# Antibody Fv mutants against a DUF2493 domain-containing protein

The target is a DUF2493 domain-containing protein from Nocardiopsaceae.

Target sequence: MRIIVTGGRHYTDREVVAWELLAIAVQFGPGEHITLVHGDASGADRLAASVAARAGWTTEAHPARWKTEGRAAGPFRNQRMADAGADLCIAFPGGQGTADMVRRAKTAGIPVRLVA

Starting heavy (HC) and light (LC) variable domains, each numbered sequentially: VH: QVQLVQSGAEVKKPGASVKVSCKASGYSPTFFLFNWVRQAPRQGLEWMGMILPRGDYTRYAQKFKDRVTMTRDTSTSTVYMELSSLRSEDTAVYYCARTELDYSFRPTREYWGQGTLVTVSS VL: DIVMTQTPLSLSVTPGQPASISCRSSESLPDSNREDYLYWYLHKPGQPPQLLIYLASNRFSGVPDRFSGSGSGTDFTLKISRVEAEDVGVYYCMQSLKSPYTFGGGTKVEIK

Folding the sequences together gives this model.
């Protein structure tokens, strides 16, 4: 089971993140092998990775390659995440990078859950 | 602390439905979920499903999936379990349990209702 | 479904003596996260069930230290170092690795 998380670099609401990840555990079972896939950005990505790690989930980070890919690094990283595949994408409030990840997930046929 | 009070005992005929309520008093805004567990006469415990009241997320045991619905009413701090198409083998005590969790999804507190006897007979 | 098998079906114990209850699962209960999704409950007469042990070996809040859980994989044990009159009831193991969550058949503990 692979879950992509995306959201704003300034997103700070750990309680909402914890509730949404708990909802996944309820939906799929806490013992189901769950990999949290994230872009390793500040904010939502690292918050979700922290919650998932404490819950005993596997985490899979996809940091952007700013040094080698420049300003295209974010979109390239988002495409790599979509290409690796997932069963669900959870999008917390965010900006253009979050919208880009959501668009790529939808194009890849990955269901998207938007968090308000 | 939290107390869970369930609705009273019910007698039903085969084919009917039952809706058991579980009202939480002393509610605290923490991470929590509810499980429904039943025990038929002279039998062990059986998990029926769970509800996460925020967002109405539910998970049902496959055995009950087509017959059970779990809902909530936040204004009264109440969760419900409705079981339809009742059979004699559904005669059991039905329990609600509220489990409070930390950020690692480990249980910190757990409260159980007193149980609700549902008797299905013709 | 994961089948949980408890032994013995019943125990008759002299007060102050130890008791040991075995639980075997039909599938390995640790996931890749290294935690065994195994729980122990006590169902006393006239009371709802109560949680004793979570994640195989962790004593739940308020549970006396005479209760301990051990084991991993498919084999788990609940031990009561000194059985007291208040420990009478039916003990259940439960797994939450996979839905449906399933209980063992129960072990009835009585005072001899």
């Amino acid at each position: 089971m692979r879950i992509i998380v995306t959201g704003g670099r300034h997103y700070t609401d750990r309680e909402v993140v914890a509730w949404e990840l708990l909802a996944i555990a309820v939906q799929f079972g806490p013992g189901e092998h769950i990999t949290l896939v994230h872009g390793d950005a500040s904010g939502a990505d690292r918050l979700a990775a922290s919650v998932a790690a404490r819950a005993g989930w596997t985490t899979e980070a996809h940091p952007a390659r700013w040094k080698t890919e420049g300003r295209a690094a974010g979109p390239f990283r988002n495409q790599r995440m979509a290409d690796a595949g997932a069963d669900l994408c959870i999008a917390f409030p965010g900006g253009q990078g979050t919208a880009d990840m959501v668009r790529r997930a939808k194009t890849a046929g990955i269901p998207v859950r938007l968090v308000a | 602390q939290v107390q869970l009070v369930q609705s009273g005992a019910e007698v039903k005929k085969p084919g009917a439905s039952v809706k058991v309520s579980c009202k939480a008093s002393g509610y605290s805004p923490t991470f929590f979920l509810f499980n429904w567990v039943r025990q038929a006469p002279r039998q062990g415990l059986e998990w029926m499903g769970m509800i996460l009241p925020r967002g109405d997320y539910t998970r049902y045991a496959q055995k009950f999936k087509d017959r059970v619905t779990m809902t909530r009413d936040t204004s009264t701090s109440t969760v419900y379990m409705e079981l339809s198409s009742l059979r004699s083998e559904d005669t059991a005590v039905y329990y609600c349990a509220r489990t409070e969790l930390d950020y690692s999804f480990r249980p910190t507190r757990e409260y159980w209702g007193q149980g609700t006897l549902v008797t299905v007979s013709s | 479904d994961i089948v949980m098998t408890q032994t013995p079906l019943s125990l008759s114990v002299t007060p102050g003596q130890p008791a040991s209850i075995s639980c075997r699962s039909s599938e390995s209960l640790p996931d890749s996260n290294r935690e065994d999704y195994l729980y122990w409950y006590l169902h006393k007469p006239g009371q709802p069930p109560q949680l004793l042990i979570y994640l195989a070996s962790n004593r739940f809040s308020g549970v006396p230290d005479r209760f301990s859980g051990s084991g991993s994989g498919t084999d788990f044990t609940l031990k009561i170092s000194r059985v007291e009159a208040e420990d009478v009831g039916v003990y259940y193991c439960m797994q939450s690795l996979k839905s449906p969550y399933t209980f063992g058949g129960g072990t009835k503990v009585e005072i001899k």

All structures and outcomes below are computed predictions, plausible but untested by measurement.

## HC L52W + HC L101I + LC N33Y + LC L97W

Scoring these four mutations suggests much poorer binding than the starting design, which remains the running best. Originally, HC Leu52 in CDR-H2 lies against target Trp19, Leu22, Ala23 and Val26, and HC Leu101 touches target Leu22. LC Asn33 hydrogen-bonds to the target's Gly56 backbone, and LC Leu97 meets target Gly31. The mutant cannot be placed reliably, so crowding by three larger rings is only a possible cause.

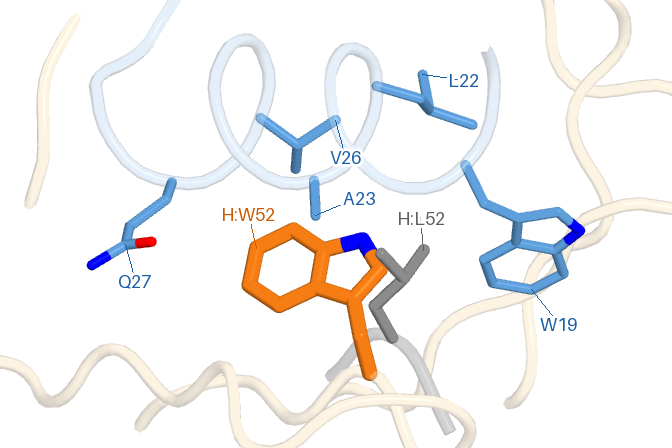
HC L52W, with the old side chain gray, the new one orange, and target Trp19, Leu22, Ala23, Val26 and Gln27 blue. Dashes in these pictures mark polar contacts in a single prediction; some don't hold up in repeat predictions, and the text doesn't count them.

## HC F31L + HC Y57M + HC F105R + LC L97F

This mutant is predicted to bind worse than the running best. The binder shifts, and HC residue 105 in CDR-H3 leaves target Leu21, Leu22 and Ala55 for Ala25 and Val26, a nonpolar surface that may suit arginine poorly. HC Leu31 retains target Trp19, HC Met57 loses the hydrogen bond to target Glu20, and LC Phe97 adds target Pro30. Their individual effects cannot be separated.

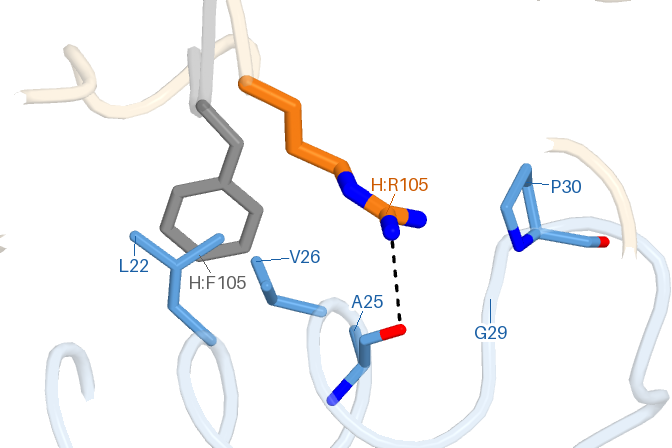
HC F105R near target Ala25 and Val26, with the old binder overlaid on the new pose.

## HC R54Y

Relative to the running best, HC R54Y strengthens the predicted association and is carried forward. In CDR-H2, arginine touches only target Trp19, whereas tyrosine also rests against target Glu20 and hydrogen-bonds to it. A ring bearing a hydroxyl probably suits these aromatic and acidic neighbours. Nearby, HC Pro53 gains contact with target Trp19, while HC Tyr57 gives up its own bond to target Glu20.

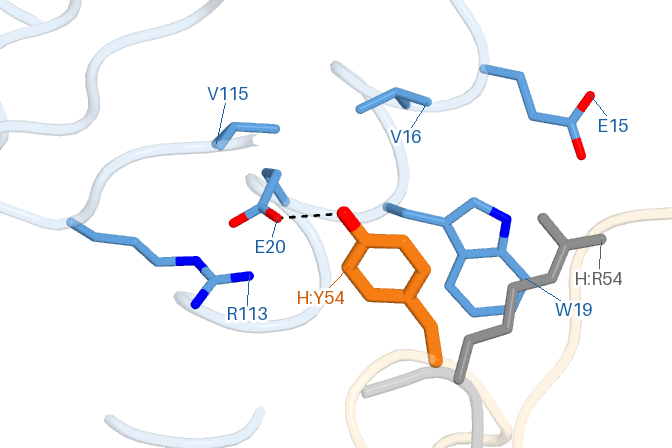
HC R54Y with target residues including Trp19 and Glu20.

## HC R59N + HC F105L

Scoring HC R59N + HC F105L suggests better binding, and both are kept. HC Arg59 hydrogen-bonds to the target backbone at Val26 and Gln27, but asparagine makes no lasting contact. As the binder repositions, HC residue 105 exchanges target Leu21, Leu22, Val51 and Ala55 for Ala25 and Val26, and HC Phe31 reaches target Ala23 and Val26. The new nonpolar fit may outweigh the lost bonds, though neither mutation is tested alone.

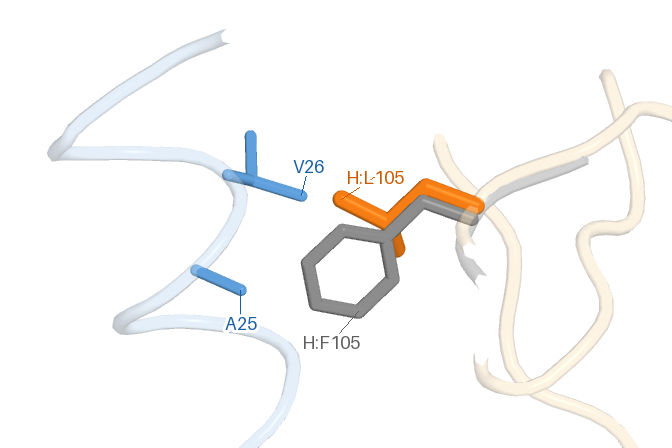
HC F105L beside target Ala25 and Val26, with the old binder overlaid on the new pose.

## LC Y37L

Compared with the running best, the LC Y37L mutant is expected to bind worse and is dropped. LC Tyr37 in CDR-L1 rests on Pro30 in a target loop, a contact leucine fails to hold. The binder shifts, separating HC Phe31 from target Ala23 and Val26. Aromatic rings pair well with proline, so this contact may help orient the Fv.

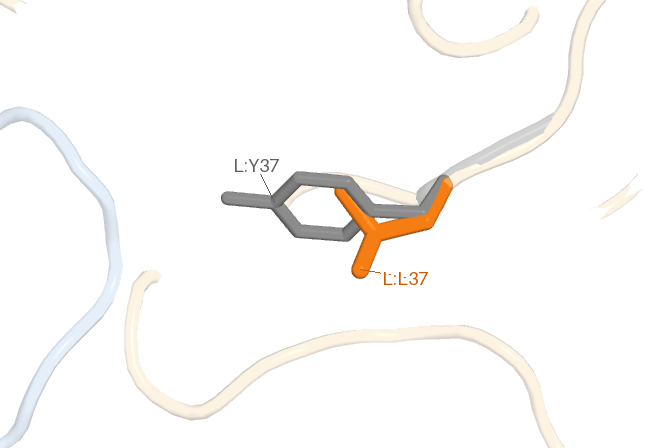
LC Y37L, with the old binder overlaid on the new pose and no target residue near enough to draw.

## HC L33S + HC Y57F + HC P107F + LC D36N

Together these mutations strengthen the modelled association, and all four enter the running best. HC residue 57 moves from target Val26 and Gln27 to Ala23, Ile24 and Arg113, a largely nonpolar patch that plausibly suits phenylalanine. HC Ser33 loses leucine's contact with target Val26, while HC 107 and LC 36 form no stable contacts before or after. Elsewhere, HC Asn59 gains a hydrogen bond to the target's Gln27 backbone, and HC Leu105 reaches target Gly29 and Pro30. No single mutation can be credited.

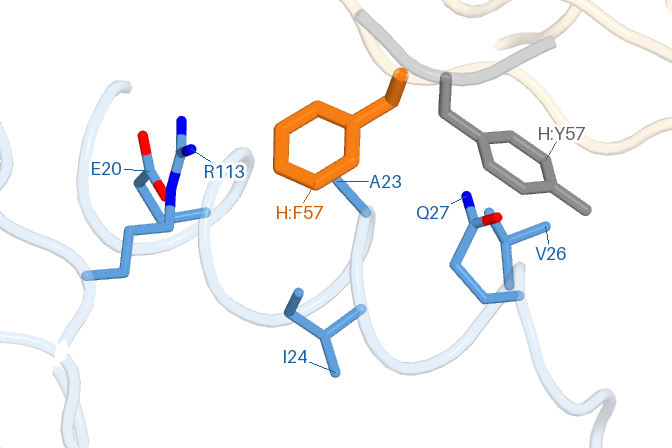
HC Y57F among target Ala23, Ile24, Val26, Gln27 and Arg113.

## HC P53Q

Scoring HC P53Q suggests much poorer binding, so proline stays. HC Pro53 sits against target Trp19, which glutamine only grazes. HC Phe57 also loses target Ile24, and HC Asn59 loses its backbone hydrogen bond. These losses along CDR-H2 suggest that the rigid proline shapes the loop as well as supplying a contact.

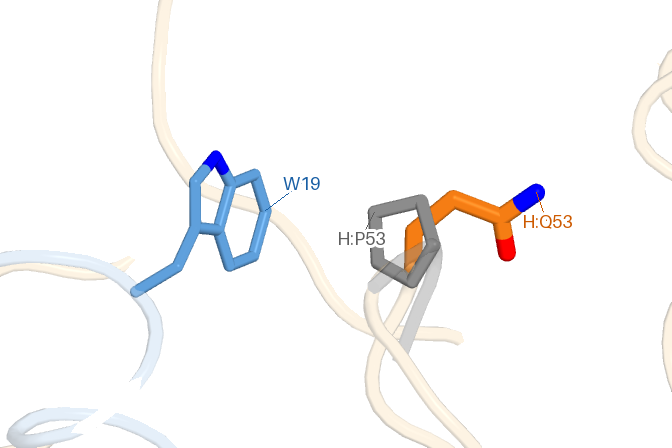
HC P53Q beside target Trp19.

## LC L97F

The LC L97F mutant is predicted to bind better and becomes the running best. Both residues at this CDR-L3 position touch target Pro30 and Gly31 and form a main-chain hydrogen bond with Gly31, so the partners alone do not explain the gain. A flat ring may cover this loop more fully. Elsewhere, HC Phe31 regains target Val26, and LC Asp31 loses its hold on target Pro30.

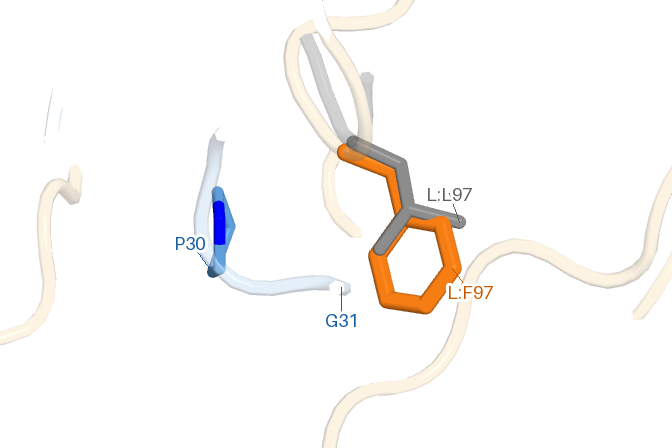
LC L97F beside target Pro30 and Gly31.

## HC F57L + HC Y103W + LC Y37V + LC K98F

Relative to the running best, this set greatly weakens the computed association and is discarded. HC Tyr103 in CDR-H3 spans target Leu22, Val51, Arg54 and Ala55, but tryptophan lies at target Arg14 and Glu15 in a shifted pose. HC Leu57 loses target Ile24 and Arg113, LC Val37 loses target Pro30, and LC Phe98 keeps lysine's contact with target Gly31. Disturbing several aromatic contacts at once probably accounts for the decline.

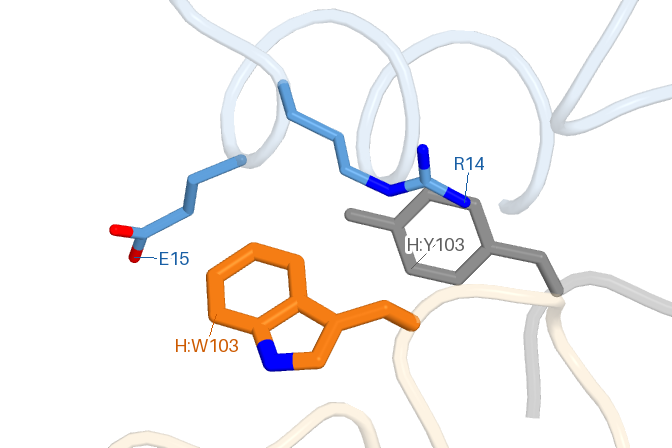
HC Y103W near target Arg14 and Glu15, with the old binder overlaid on the new pose.

## HC M50W + HC L52V + HC S104M + LC F97V

Scoring this combination suggests far poorer binding, and it is not kept. In the running best, HC Met50 and HC Leu52 share target Val26, HC Ser104 only skims the target, and LC Phe97 covers target Pro30 and Gly31. Two side chains grow and two shrink, which could spoil the fit, but no dependable complex emerges to show how.

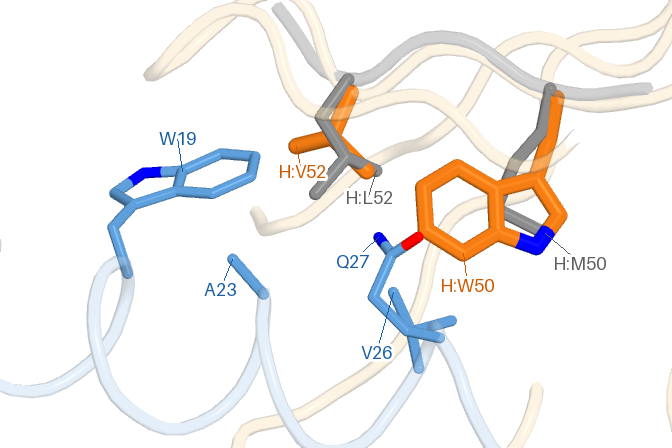
HC L52V + HC M50W overlaid on the earlier pose, with target Trp19, Ala23, Val26 and Gln27.

## HC L52V + HC Y103M

Against the running best, this double mutant is predicted to bind worse and is set aside. The shorter HC Val52 keeps target Ala23 and Val26 but loses Trp19, as does HC Pro53. HC Met103 keeps target Leu22 and Val51 while trading Arg54 and Ala55 for Ala18. Reduced coverage at either site could be responsible.

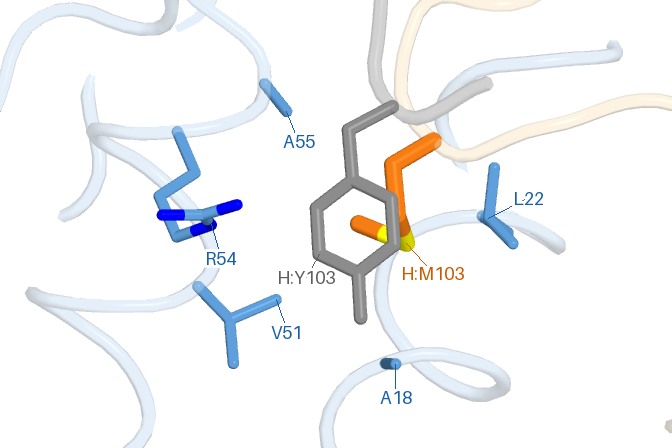
HC Y103M in the double mutant, with target Ala18, Leu22, Val51, Arg54 and Ala55.

## HC P53A + HC Y54N + LC D31E + LC Y37T

These mutations sharply weaken the predicted association, leaving the running best unchanged. They remove the rings that HC Pro53 and HC Tyr54 set against target Trp19 and that LC Tyr37 sets against target Pro30, which LC Asp31 only brushes. Both ends of the interface may suffer, although the mutant's placement is too uncertain to assign contacts.

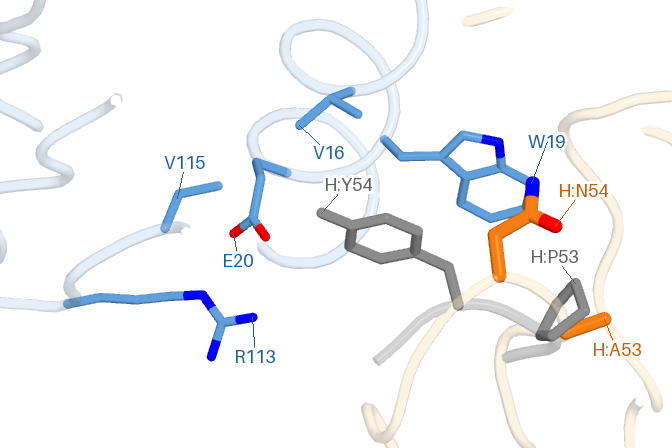
HC Y54N + HC P53A overlaid on the earlier pose, near target Trp19 and Glu20.

## HC Y103M

Scoring HC Y103M alone suggests poorer binding, so tyrosine is retained. Methionine still touches target Leu22, Val51 and Arg54 but misses Ala55. A broad, rigid ring probably fills this helical surface better than a flexible chain does. This mutation may therefore explain some of the decline with HC L52V + HC Y103M.

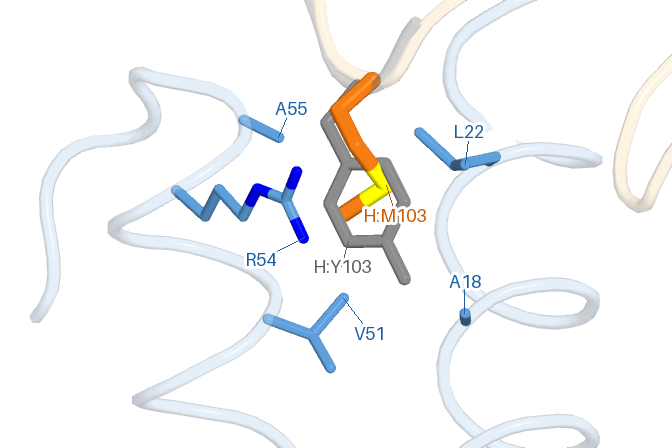
HC Y103M with target Ala18, Leu22, Val51, Arg54 and Ala55.

## HC M50Y + HC N59H + LC S32H + LC Y37F

This mutant's computed binding is far worse than that of the running best, and it is rejected. Beforehand, HC Met50 touches target Val26, HC Asn59 bonds to the target's Gln27 backbone, LC Tyr37 meets target Pro30, and LC Ser32 has no lasting partner. The mutant has no reliable binding arrangement. As with the set containing HC M50W, a ring at HC 50 might crowd target Val26, but the cause is unresolved.

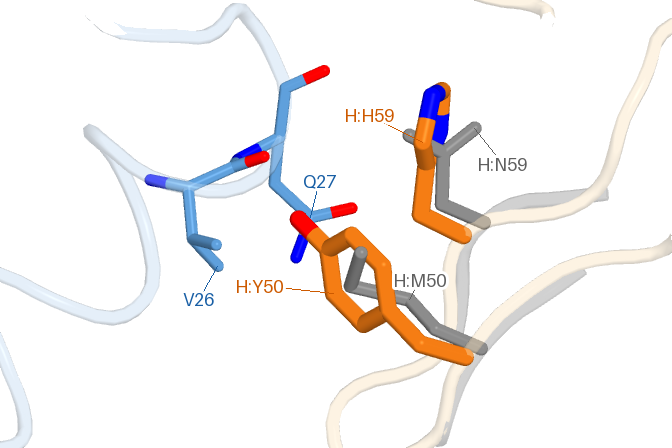
HC M50Y + HC N59H overlaid on the earlier pose, with target Val26 and Gln27.

## HC P53Y + LC F97Y

Relative to the running best, HC P53Y + LC F97Y greatly weakens the modelled association and is not adopted. LC Tyr97 preserves phenylalanine's contacts with target Pro30 and Gly31. HC Tyr53, however, scarcely reaches target Trp19, and HC Phe31 loses target Val26. The resemblance to HC P53Q points to the missing proline, though a cost from the new hydroxyl at LC 97 cannot be excluded.

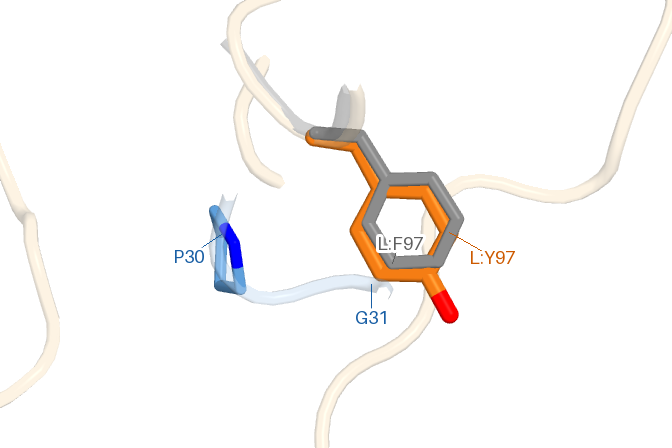
LC F97Y beside target Pro30 and Gly31.

## Final design

The overall best design carries HC L33S + HC R54Y + HC Y57F + HC R59N + HC F105L + HC P107F + LC D36N + LC L97F, and is predicted to bind far better than the start.

Final sequence: VH: QVQLVQSGAEVKKPGASVKVSCKASGYSPTFFSFNWVRQAPRQGLEWMGMILPYGDFTNYAQKFKDRVTMTRDTSTSTVYMELSSLRSEDTAVYYCARTELDYSLRFTREYWGQGTLVTVSS VL: DIVMTQTPLSLSVTPGQPASISCRSSESLPDSNRENYLYWYLHKPGQPPQLLIYLASNRFSGVPDRFSGSGSGTDFTLKISRVEAEDVGVYYCMQSFKSPYTFGGGTKVEIK

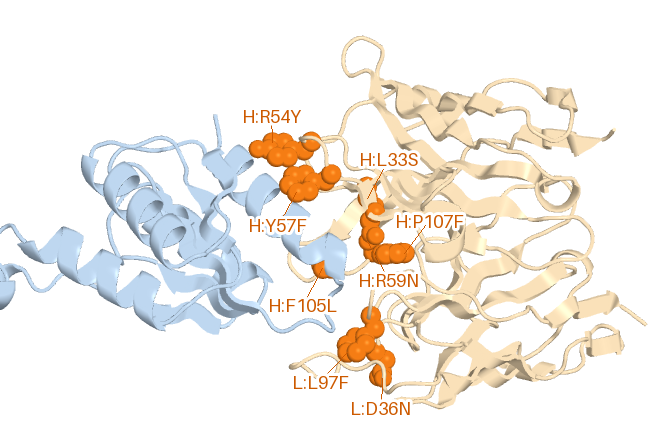
The final complex, with the target pale blue, the binder pale orange and the side chains that differ from the start as orange spheres.

## What this target wants from a binder

The predictions favor mostly nonpolar coverage of the target helix from Trp19 to Gln27. HC Pro53 and HC Tyr54 engage target Trp19, with the tyrosine also hydrogen-bonding to target Glu20, and single mutants support both choices. HC Phe31, HC Met50, HC Leu52 and HC Phe57 supply hydrophobic surface along the helix, and HC Asn59 bonds to its backbone, though these positions are varied only in combination. At HC 103, tyrosine is preferred to methionine for bridging target Leu22 to Val51, Arg54 and Ala55.

At the target's Pro30 and Gly31 loop, the predictions favor aromatic rings over leucine: tyrosine at LC 37 and phenylalanine at LC 97. HC Leu105 adds nonpolar contact, and main-chain hydrogen bonds link LC Phe97 to target Gly31 and LC Ser99 to target Phe28.

They disfavor replacing HC Pro53 or removing the rings at LC 37 and HC 103. Aromatics at HC 50 or HC 52, and valine at HC 52, also warrant caution, although that evidence comes only from combined mutations.